A protein surface that mixes greasy side chains with charges and exposed loop backbone poses an awkward problem: a binder has to cover the nonpolar parts without leaving buried polar groups short of partners. Our site, on the flagellar assembly factor FliW from Hydrogenibacillus, is such a surface, and our binder is a 117-residue nanobody.

The target sequence: MASVDDPVITFRRGLPGFQTYTRWRLFEEAPPFYVLEAAEAPAVALPVANPYAFYPDYAFALPDDVKDRLGPWEAPEDAVVLAVVTVRSPKEASTINLRAPIVVNVRTRLGEQVVLEDVPYSTRMPLFPKRPEPAEGRG

The starting nanobody: QLQLVESGGGLVQAGGSMRLSCAASGFTGDYTMGWHRQAPGKQRELVAKISSRGTYYDDSVKGRFTISRDNTKNTVYLQMNSLKVEDTAVYYCAAFVSSSTLIRQYWGQGTQVTVSS

Co-folded model of the target and the binder:
């Protein structure tokens, strides 16, 4: 799975459960799913996903200190948002951590998991939310 | 005030072509634009994205779709050629905002593209 051409992303504060591994590579599996793989130990891998593919209205503020640590920022496309997925059997029981997104600045190659405060998201949101039915009052 | 307005969807025969347009208004500062699609029973998936660093395409559309942007009109286009029945979906224009106060994706209302055999 490892690709020598993929740039390394540095997580100076580590990732959940793997605080001692700071250098990671991001691999595309099948969009919207990806894997973060530790550079020093490729068997250490963390499944992640693009949260907007599952929760289109997902939104949060990036705390100023995190923005500074990941900077400098030049353009909106520097930001990539990923969320840790816990894969279960059956797949409908899988969850996505929307409370603590992983934010990557792809220009600086720095990333950080950000624990959000005062948001309506949990660490175990259903990965496959029920789709809203067509109905009056949908806003 | 923030608004993304899609146009250009409809019915087309397989092998045909279609061009989608999306005009952005009310957005201040920098933002990234792109197209996503959602087929029945599937998640909304990124089709194409355009940024200052270039373009991105999903593998299923590479060589057939072309994204472009007219910065003077704040409009993004998706030229879709060699359309297949599996391209049938609602296509959503998206604007990604990443600022110190908000990280969010804004969406248009969607436009139906139906490819018939």
């Amino acid at each position: 799975m490892a690709s020598v051409d993929d740039p390394v992303i540095t997580f100076r504060r580590g990732l959940p459960g793997f605080q001692t591994y700071t250098r990671w590579r991001l691999f595309e599996e099948a969009p919207p799913f990806y894997v973060l793989e530790a550079a020093e130990a490729p068997a250490v891998a963390l499944p992640v996903a693009n949260p907007y593919a599952f929760y289109p209205d997902y939104a949060f503020a990036l705390p100023d200190d995190v923005k500074d640590r990941l900077g400098p920022w030049e353009a909106p496309e520097d930001a990539v948002v990923l969320a840790v997925v816990t894969v279960r059997s059956p797949k409908e029981a899988s969850t996505i951590n929307l409370r603590a997104p992983i934010v990557v600045n792809v220009r600086t190659r720095l990333g950080e998991q950000v624990v959000l405060e005062d948001v309506p998201y949990s660490t175990r949101m259903p990965l496959f939310p029920k789709r809203p039915e067509p109905a009056e009052g949908r806003g | 005030q923030l608004q993304l307005v899609e146009s250009g969807g409809g019915l087309v025969q397989a092998g045909g072509s279609m061009r989608l347009s999306c005009a952005a208004s009310g957005f201040t500062g920098d933002y990234t634009m792109g197209w996503h699609r959602q087929a029945p029973g599937k998640q909304r998936e990124l089709v194409a994205k355009i940024s200052s660093r270039g373009t991105y395409y999903d593998d299923s559309v590479k060589g057939r779709f072309t994204i472009s942007r007219d910065n003077t009109k704040n409009t993004v286009y998706l030229q879709m050629n060699s359309l297949k029945v599996e391209d049938t979906a609602v296509y959503y224009c998206a604007a990604f905002v990443s600022s110190s106060t908000l990280i969010r994706q804004y969406w248009g209302q969607g436009t139906q593209v139906t490819v018939s055999s």

All structures and binding changes here are computed, with nothing measured at the bench. Numbering runs sequentially along each chain, without an antibody scheme. Each mutant is built on, and compared with, the best design so far, which I call the working design.

## Mutant 1: S100W+I103V

Both mutations lie in CDR3, the nanobody's third binding loop. The starting design has no reliable placement on FliW, so we can't say what S100 and I103 touch. I'd call S100W+I103V a predicted loser for binding. With a bulkier residue at 100 and a smaller one at 103, the placement remains uncertain.

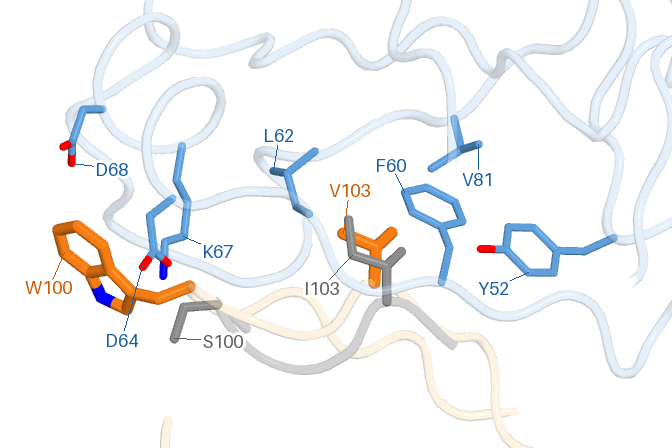
S100W+I103V, with old side chains in gray, new ones in orange and target residues, including F60, L62 and K67, in blue. In every panel, a dashed line is a polar contact in that particular model; the text counts only contacts that most of the models share.

## Mutant 2: S100Y+I103Q

The same two residues, their contacts unknown, become an aromatic tyrosine and a polar glutamine. With S100Y+I103Q present, the binder's hold is expected to loosen. No trustworthy pose emerges to show which mutation is responsible.

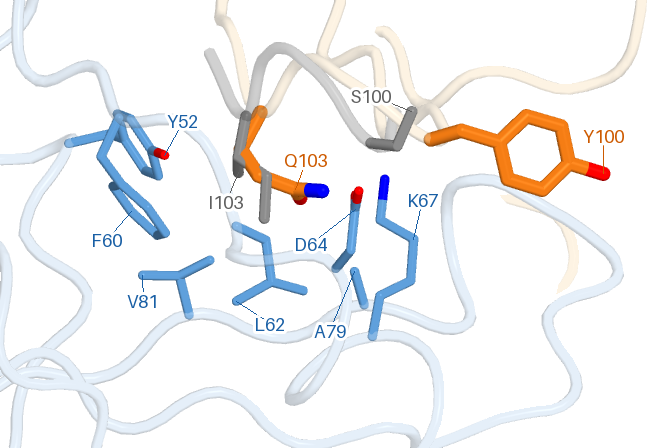
S100Y+I103Q near target Y52, F60, L62 and K67.

## Mutant 3: R53Y+R104F

Two arginines with no established partners, R53 in CDR2 and R104 in CDR3, give way to aromatic rings. Scored against the working design, this mutant is predicted to bind worse. Losing positive charge could matter beside an acidic surface, but the model is too unsure of the pose to support that.

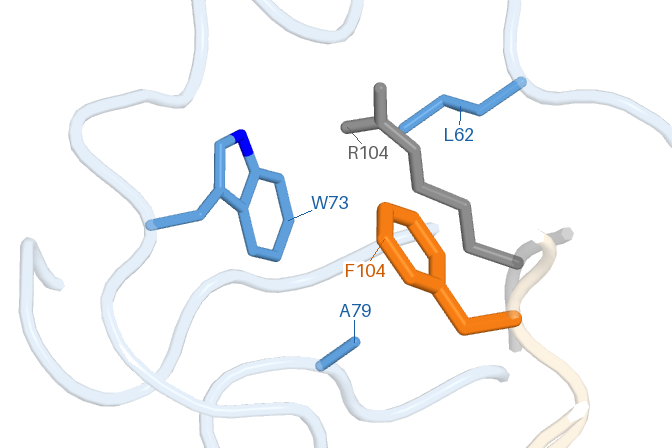
R104F near target L62, W73 and A79, with the old binder laid onto the new pose.

## Mutant 4: R53Y

Now the CDR2 arginine changes alone, again with no known contacts to lose. R53Y weakens predicted binding. The pose is still unresolved, but the comparison shows that arginine is preferred to tyrosine here even when R104 is left in place.

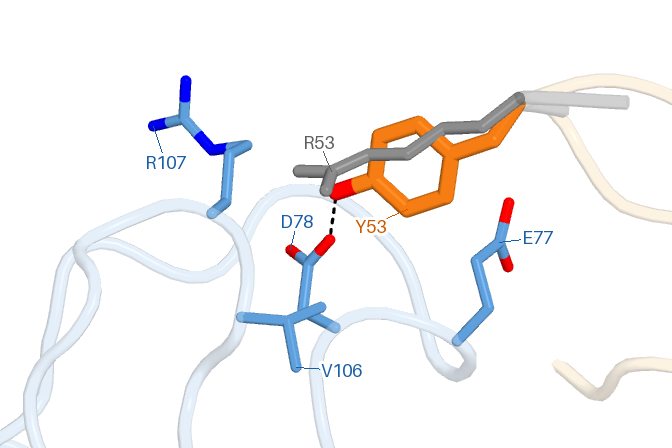
R53Y near target E77, D78 and R107.

## Mutant 5: S100R

Back in CDR3, a long, positive arginine replaces the small serine, whose partners remain unknown. Judged against the working design, the modelled hold is looser. There is no dependable structure to tell us whether size or charge is the trouble.

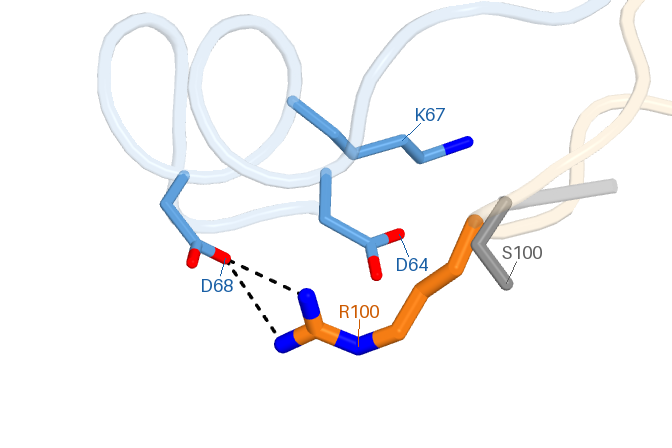
S100R near target D64, K67 and D68.

## Mutant 6: S100G

Glycine removes that serine's side chain altogether. In the S100G mutant, the predicted hold is weaker, and the pose stays uncertain. Since both arginine and glycine lose, bulk alone can't be the explanation. Serine may offer a useful balance of small size, polarity and backbone restraint.

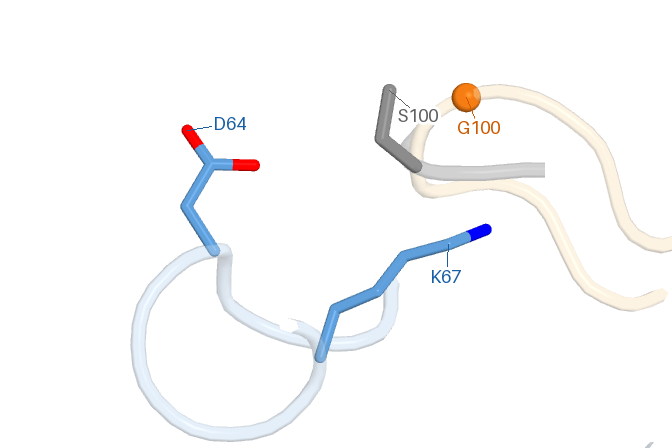
S100G near target D64 and K67.

## Mutant 7: S100G+I103V

This mutant pairs the glycine with a valine, one carbon smaller than I103, in the still unplaced CDR3. I'd call the pair a loser for computed binding. Valine doesn't rescue the glycine mutation, and no reliable contacts appear to explain why.

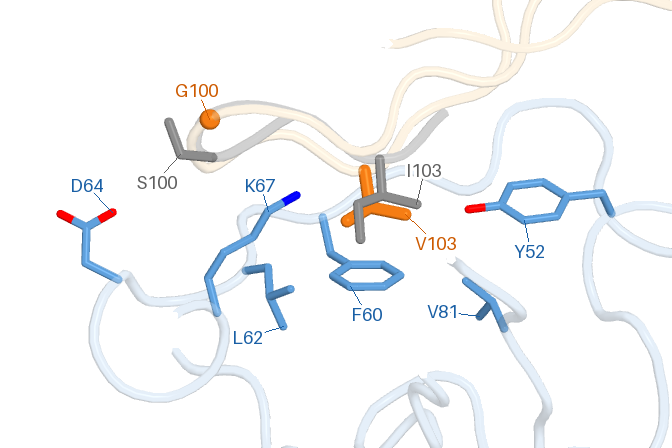
S100G+I103V near target F60, L62, D64 and K67.

## Mutant 8: S51T

In CDR2, S51 has no contacts we can assign, and threonine keeps its hydroxyl while adding a methyl group. Provided S51T is present, the hold is predicted to tighten. The nanobody now takes a credible pose, with T51 resting against target E77. The branched side chain may add packing or steady the loop. S51T enters the working design.

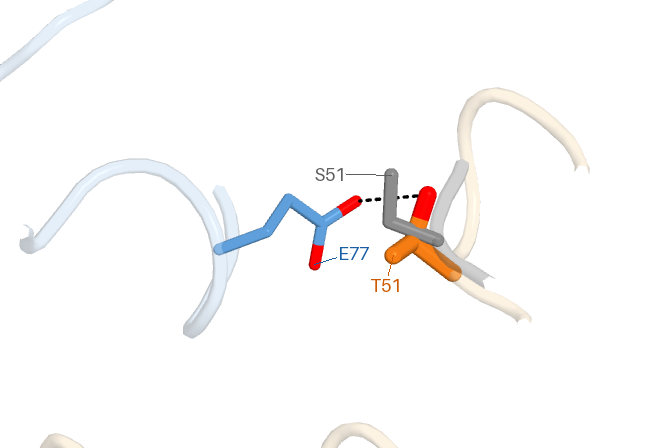
S51T beside target E77.

## Mutant 9: T32Y+I103L

T32 in CDR1 hydrogen-bonds to target E77. I103 in CDR3 lies against target F60 and L62 and makes a backbone-to-backbone hydrogen bond with F60. Compared with the working design, T32Y+I103L is computed to bind better, and both mutations are carried forward.

Y32 trades the hydrogen bond for packing against target P76 and E77, plausibly because a flat ring suits a proline surface. L103 keeps both F60 interactions, leaves L62 and adds a backbone hydrogen bond to target Y52. Elsewhere, binder F96 loses touch with target P76, and binder D58 comes near the similarly negative target E28.

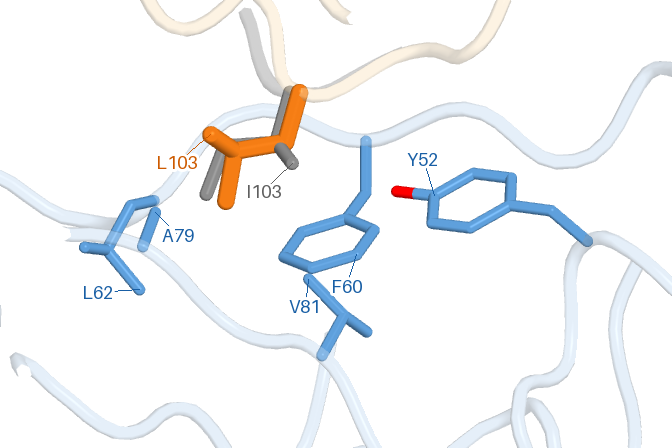
I103L among target Y52, F60, L62, A79 and V81.

## Mutant 10: L103I

L103, which engages target Y52 and F60, returns to isoleucine while Y32 stays. L103I has essentially no effect on predicted binding. The target L62 contact returns, the Y52 bond goes, and binder D58 is no longer close to target E28. The two isomers look interchangeable, which points to T32Y as the source of the previous gain. The working design keeps L103.

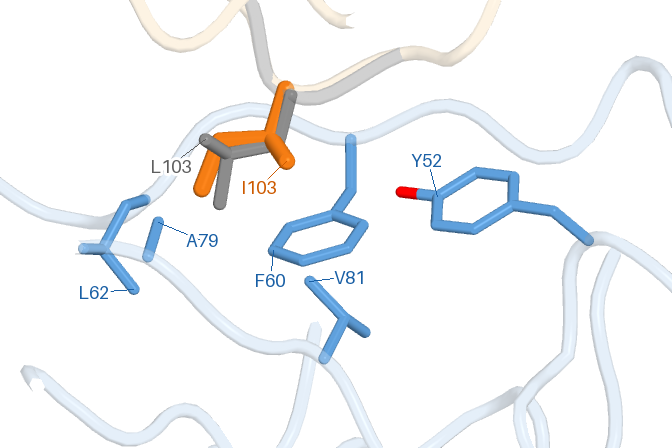
L103I among target Y52, F60 and L62.

## Mutant 11: Y32V+L103W

Y32, lying on target P76 and E77, shrinks, while L103, lying on target F60, grows. Next to the working design, this mutant's predicted hold is looser.

V32 retains both partners. W103 loses the bond to target Y52 but keeps F60 and reaches target L62, W73, A79, V81 and V103. Meanwhile, binder T51 and R53 lose their hydrogen bonds to target E77, and binder S98 leaves target P76. Either size change could have shifted the loops, so richer packing at one position needn't improve the whole.

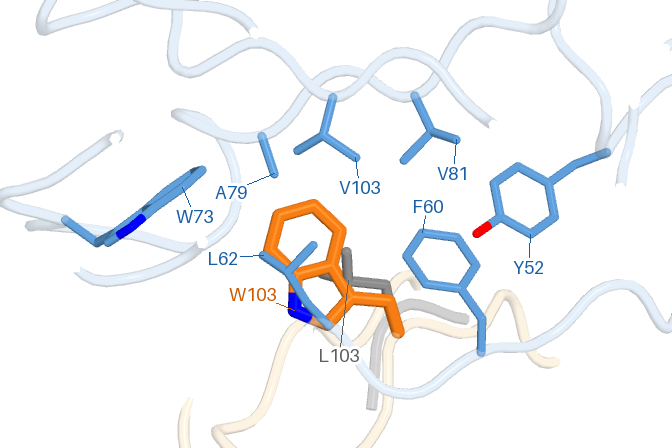
L103W among target F60, L62, W73, A79, V81 and V103.

## Mutant 12: Y31R+F96K

Y31 in CDR1 only grazes target P76, while F96 in CDR3 sits against target Y52 and A79. In the Y31R+F96K mutant, the modelled hold is far weaker.

R31 remains marginal, and K96 swaps the ring's packing for a hydrogen bond to the A79 backbone. Binder L102 and L103 gain some packing, but D30 and Y32 lose target P76, and T51 loses its bond to target E77. I suspect the cost of putting a charge in a nonpolar spot, though neither mutation is tested alone.

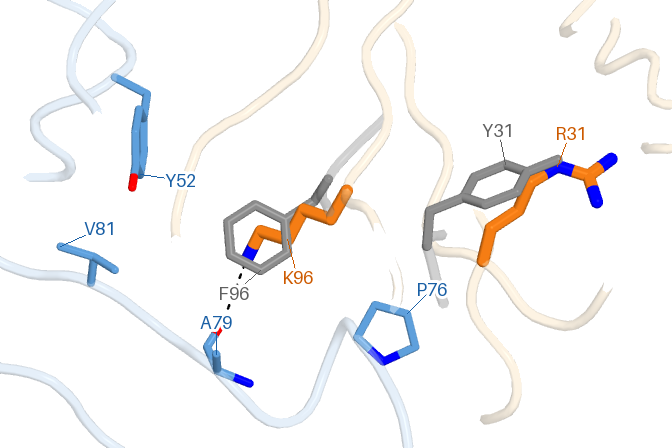
Y31R+F96K near target Y52, P76, A79 and V81.

## Mutant 13: T51S+F96L

T51, which touches and hydrogen-bonds to target E77, reverts to serine, and F96, on target Y52 and A79, becomes leucine. I'd call T51S+F96L a heavy loser for predicted binding. The model can no longer place the nanobody reliably. That fits the earlier benefit of threonine, although losing the aromatic ring may contribute too.

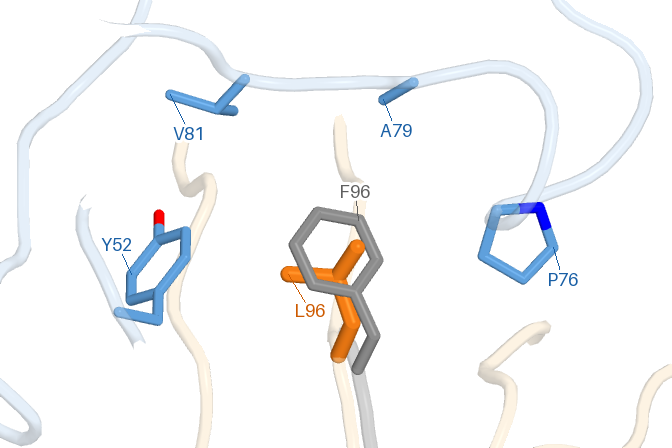
F96L near target Y52, P76, A79 and V81.

## Mutant 14: S98V+S100D

In CDR3, S98 rests on target P76, and S100 just brushes target L62 and K67. With S98V+S100D in place, the hold is expected to loosen.

V98 still meets P76, D100 forms a salt bridge with K67, and binder D58 moves clear of target E28. However, framework W107 loses its packing against target Y52. The contacts don't clearly explain the result, though an exposed salt bridge often does little more than repay the cost of displacing water.

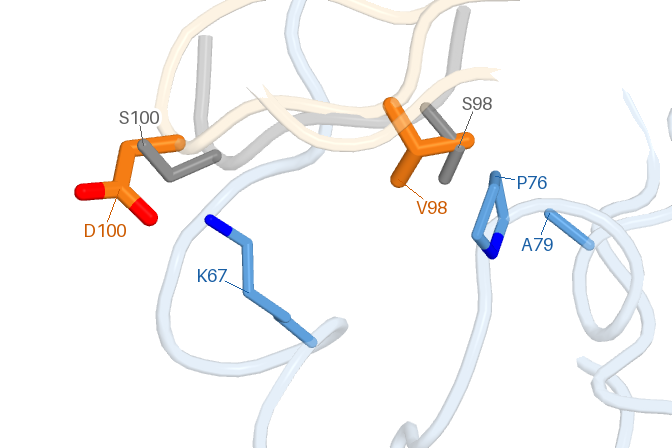
S98V+S100D near target K67, P76 and A79.

## Mutant 15: R53H+R104W

Binder R53 lies against target E77, makes a backbone hydrogen bond to it and forms a salt bridge with target D78, despite the nearby positive target R107. Binder R104 leans on target A59. Scored against the working design, R53H+R104W is predicted to bind far worse.

No convincing pose survives. Histidine is shorter and mostly neutral, so it probably can't replace the salt bridge, an idea that also fits R53Y. The tryptophan may share the blame.

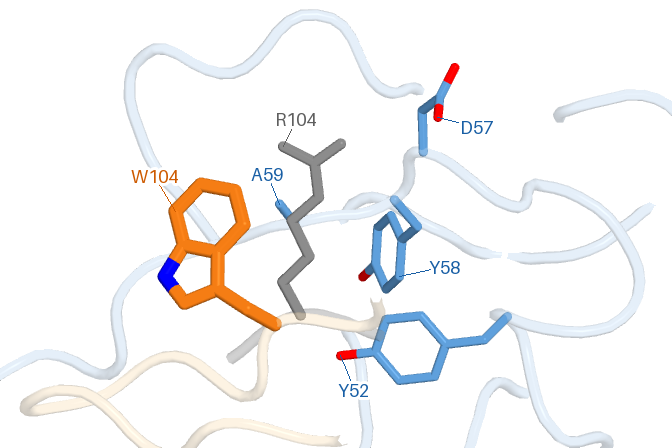
R104W near target Y52, D57, Y58 and A59, with the mutant laid onto the earlier design's pose.

## Mutant 16: L102V+L103I

In CDR3, L102 skims target A59 and F60, while L103 engages target Y52 and F60. L102V+L103I leaves predicted binding about the same. V102 is just as peripheral, and I103 again keeps F60 while exchanging the Y52 bond for contact with target L62. Binder W107 also leaves Y52. These modest aliphatic swaps seem tolerated, but neither is carried forward.

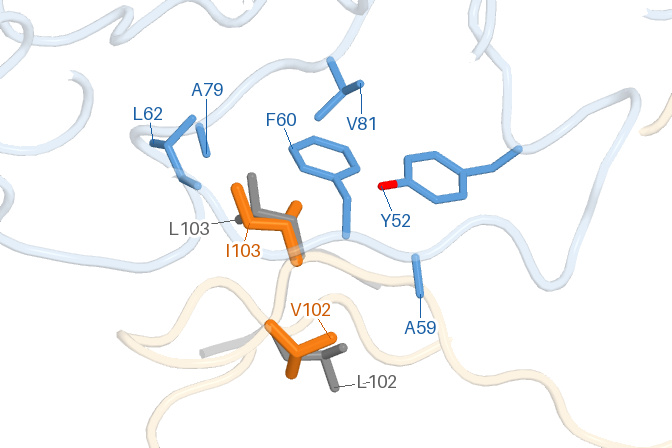
L102V+L103I near target Y52, A59, F60 and L62.

## Mutant 17: Y56V+S98T

Y56 in CDR2 makes glancing contact with target E28, and S98 sits against target P76. Judged against the working design, the computed hold of Y56V+S98T is looser.

V56 has no consistent partner, T98 stays on P76, and binder L103 picks up target L62, so the contacts offer little explanation. Both mutants with a branched residue at 98 lose, which hints at limited room, but each carries another mutation.

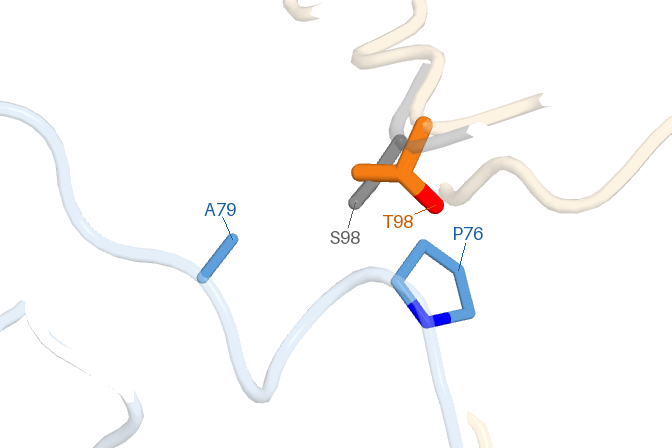
S98T near target P76 and A79.

## Mutant 18: S52R+Q105Y

Binder S52 in CDR2 hydrogen-bonds to target E77 through both backbone and side chain, and Q105 in CDR3 touches target Y52. In the S52R+Q105Y mutant, the predicted hold is stronger, and both mutations are kept.

R52 now hydrogen-bonds to the backbone of target E74, while Y105 sets its ring against target Y52. Framework Q43 and R44 engage target A53, binder L103 gains target L62, and binder D58 moves away from target E28. In exchange, binder F96 leaves target A79 and binder W107 leaves target Y52. Arginine's reach, aromatic packing and the new framework contacts could all help, so neither mutation gets sole credit.

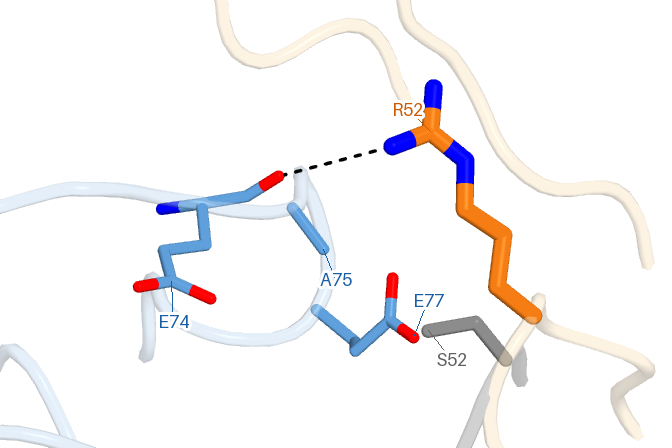
S52R near target E74, A75 and E77.

## What FliW wants from a binder

The best design overall is T32Y+S51T+S52R+I103L+Q105Y. It is predicted to bind far better than the start, with moderate confidence in the modelled interface.

Its sequence: QLQLVESGGGLVQAGGSMRLSCAASGFTGDYYMGWHRQAPGKQRELVAKITRRGTYYDDSVKGRFTISRDNTKNTVYLQMNSLKVEDTAVYYCAAFVSSSTLLRYYWGQGTQVTVSS

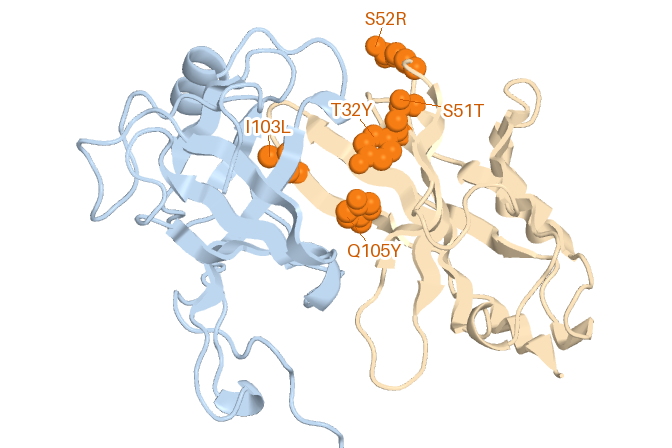
The whole final complex, with the target in pale blue, the binder in pale orange and side chains that differ from the start as orange spheres.

Around target P76, E77 and D78, the predictions favor a mix of packing and polar partners from the binder: tyrosine at 32 to cover the proline, threonine at 51 to meet the glutamate, and arginine at 53 to pair with the aspartate.

Along target Y52, F60 and L62, they favor nonpolar side chains: phenylalanine at binder position 96, and leucine or isoleucine at 103, whose backbone pairs with that of F60. Tyrosine at 105 and arginine at 52 are supported as a pair. Framework Q43, R44 and W107 extend the interface over target A53, F54 and P56.

The predictions also favor keeping serine at binder position 100 and, less certainly, at 98. They argue against giving up the charge at 53 and, on evidence from double mutants only, against lysine at 96 or tryptophan at 103. A new salt bridge or a larger greasy contact can come with a poorer prediction, so check what the rest of the interface loses to make room for it.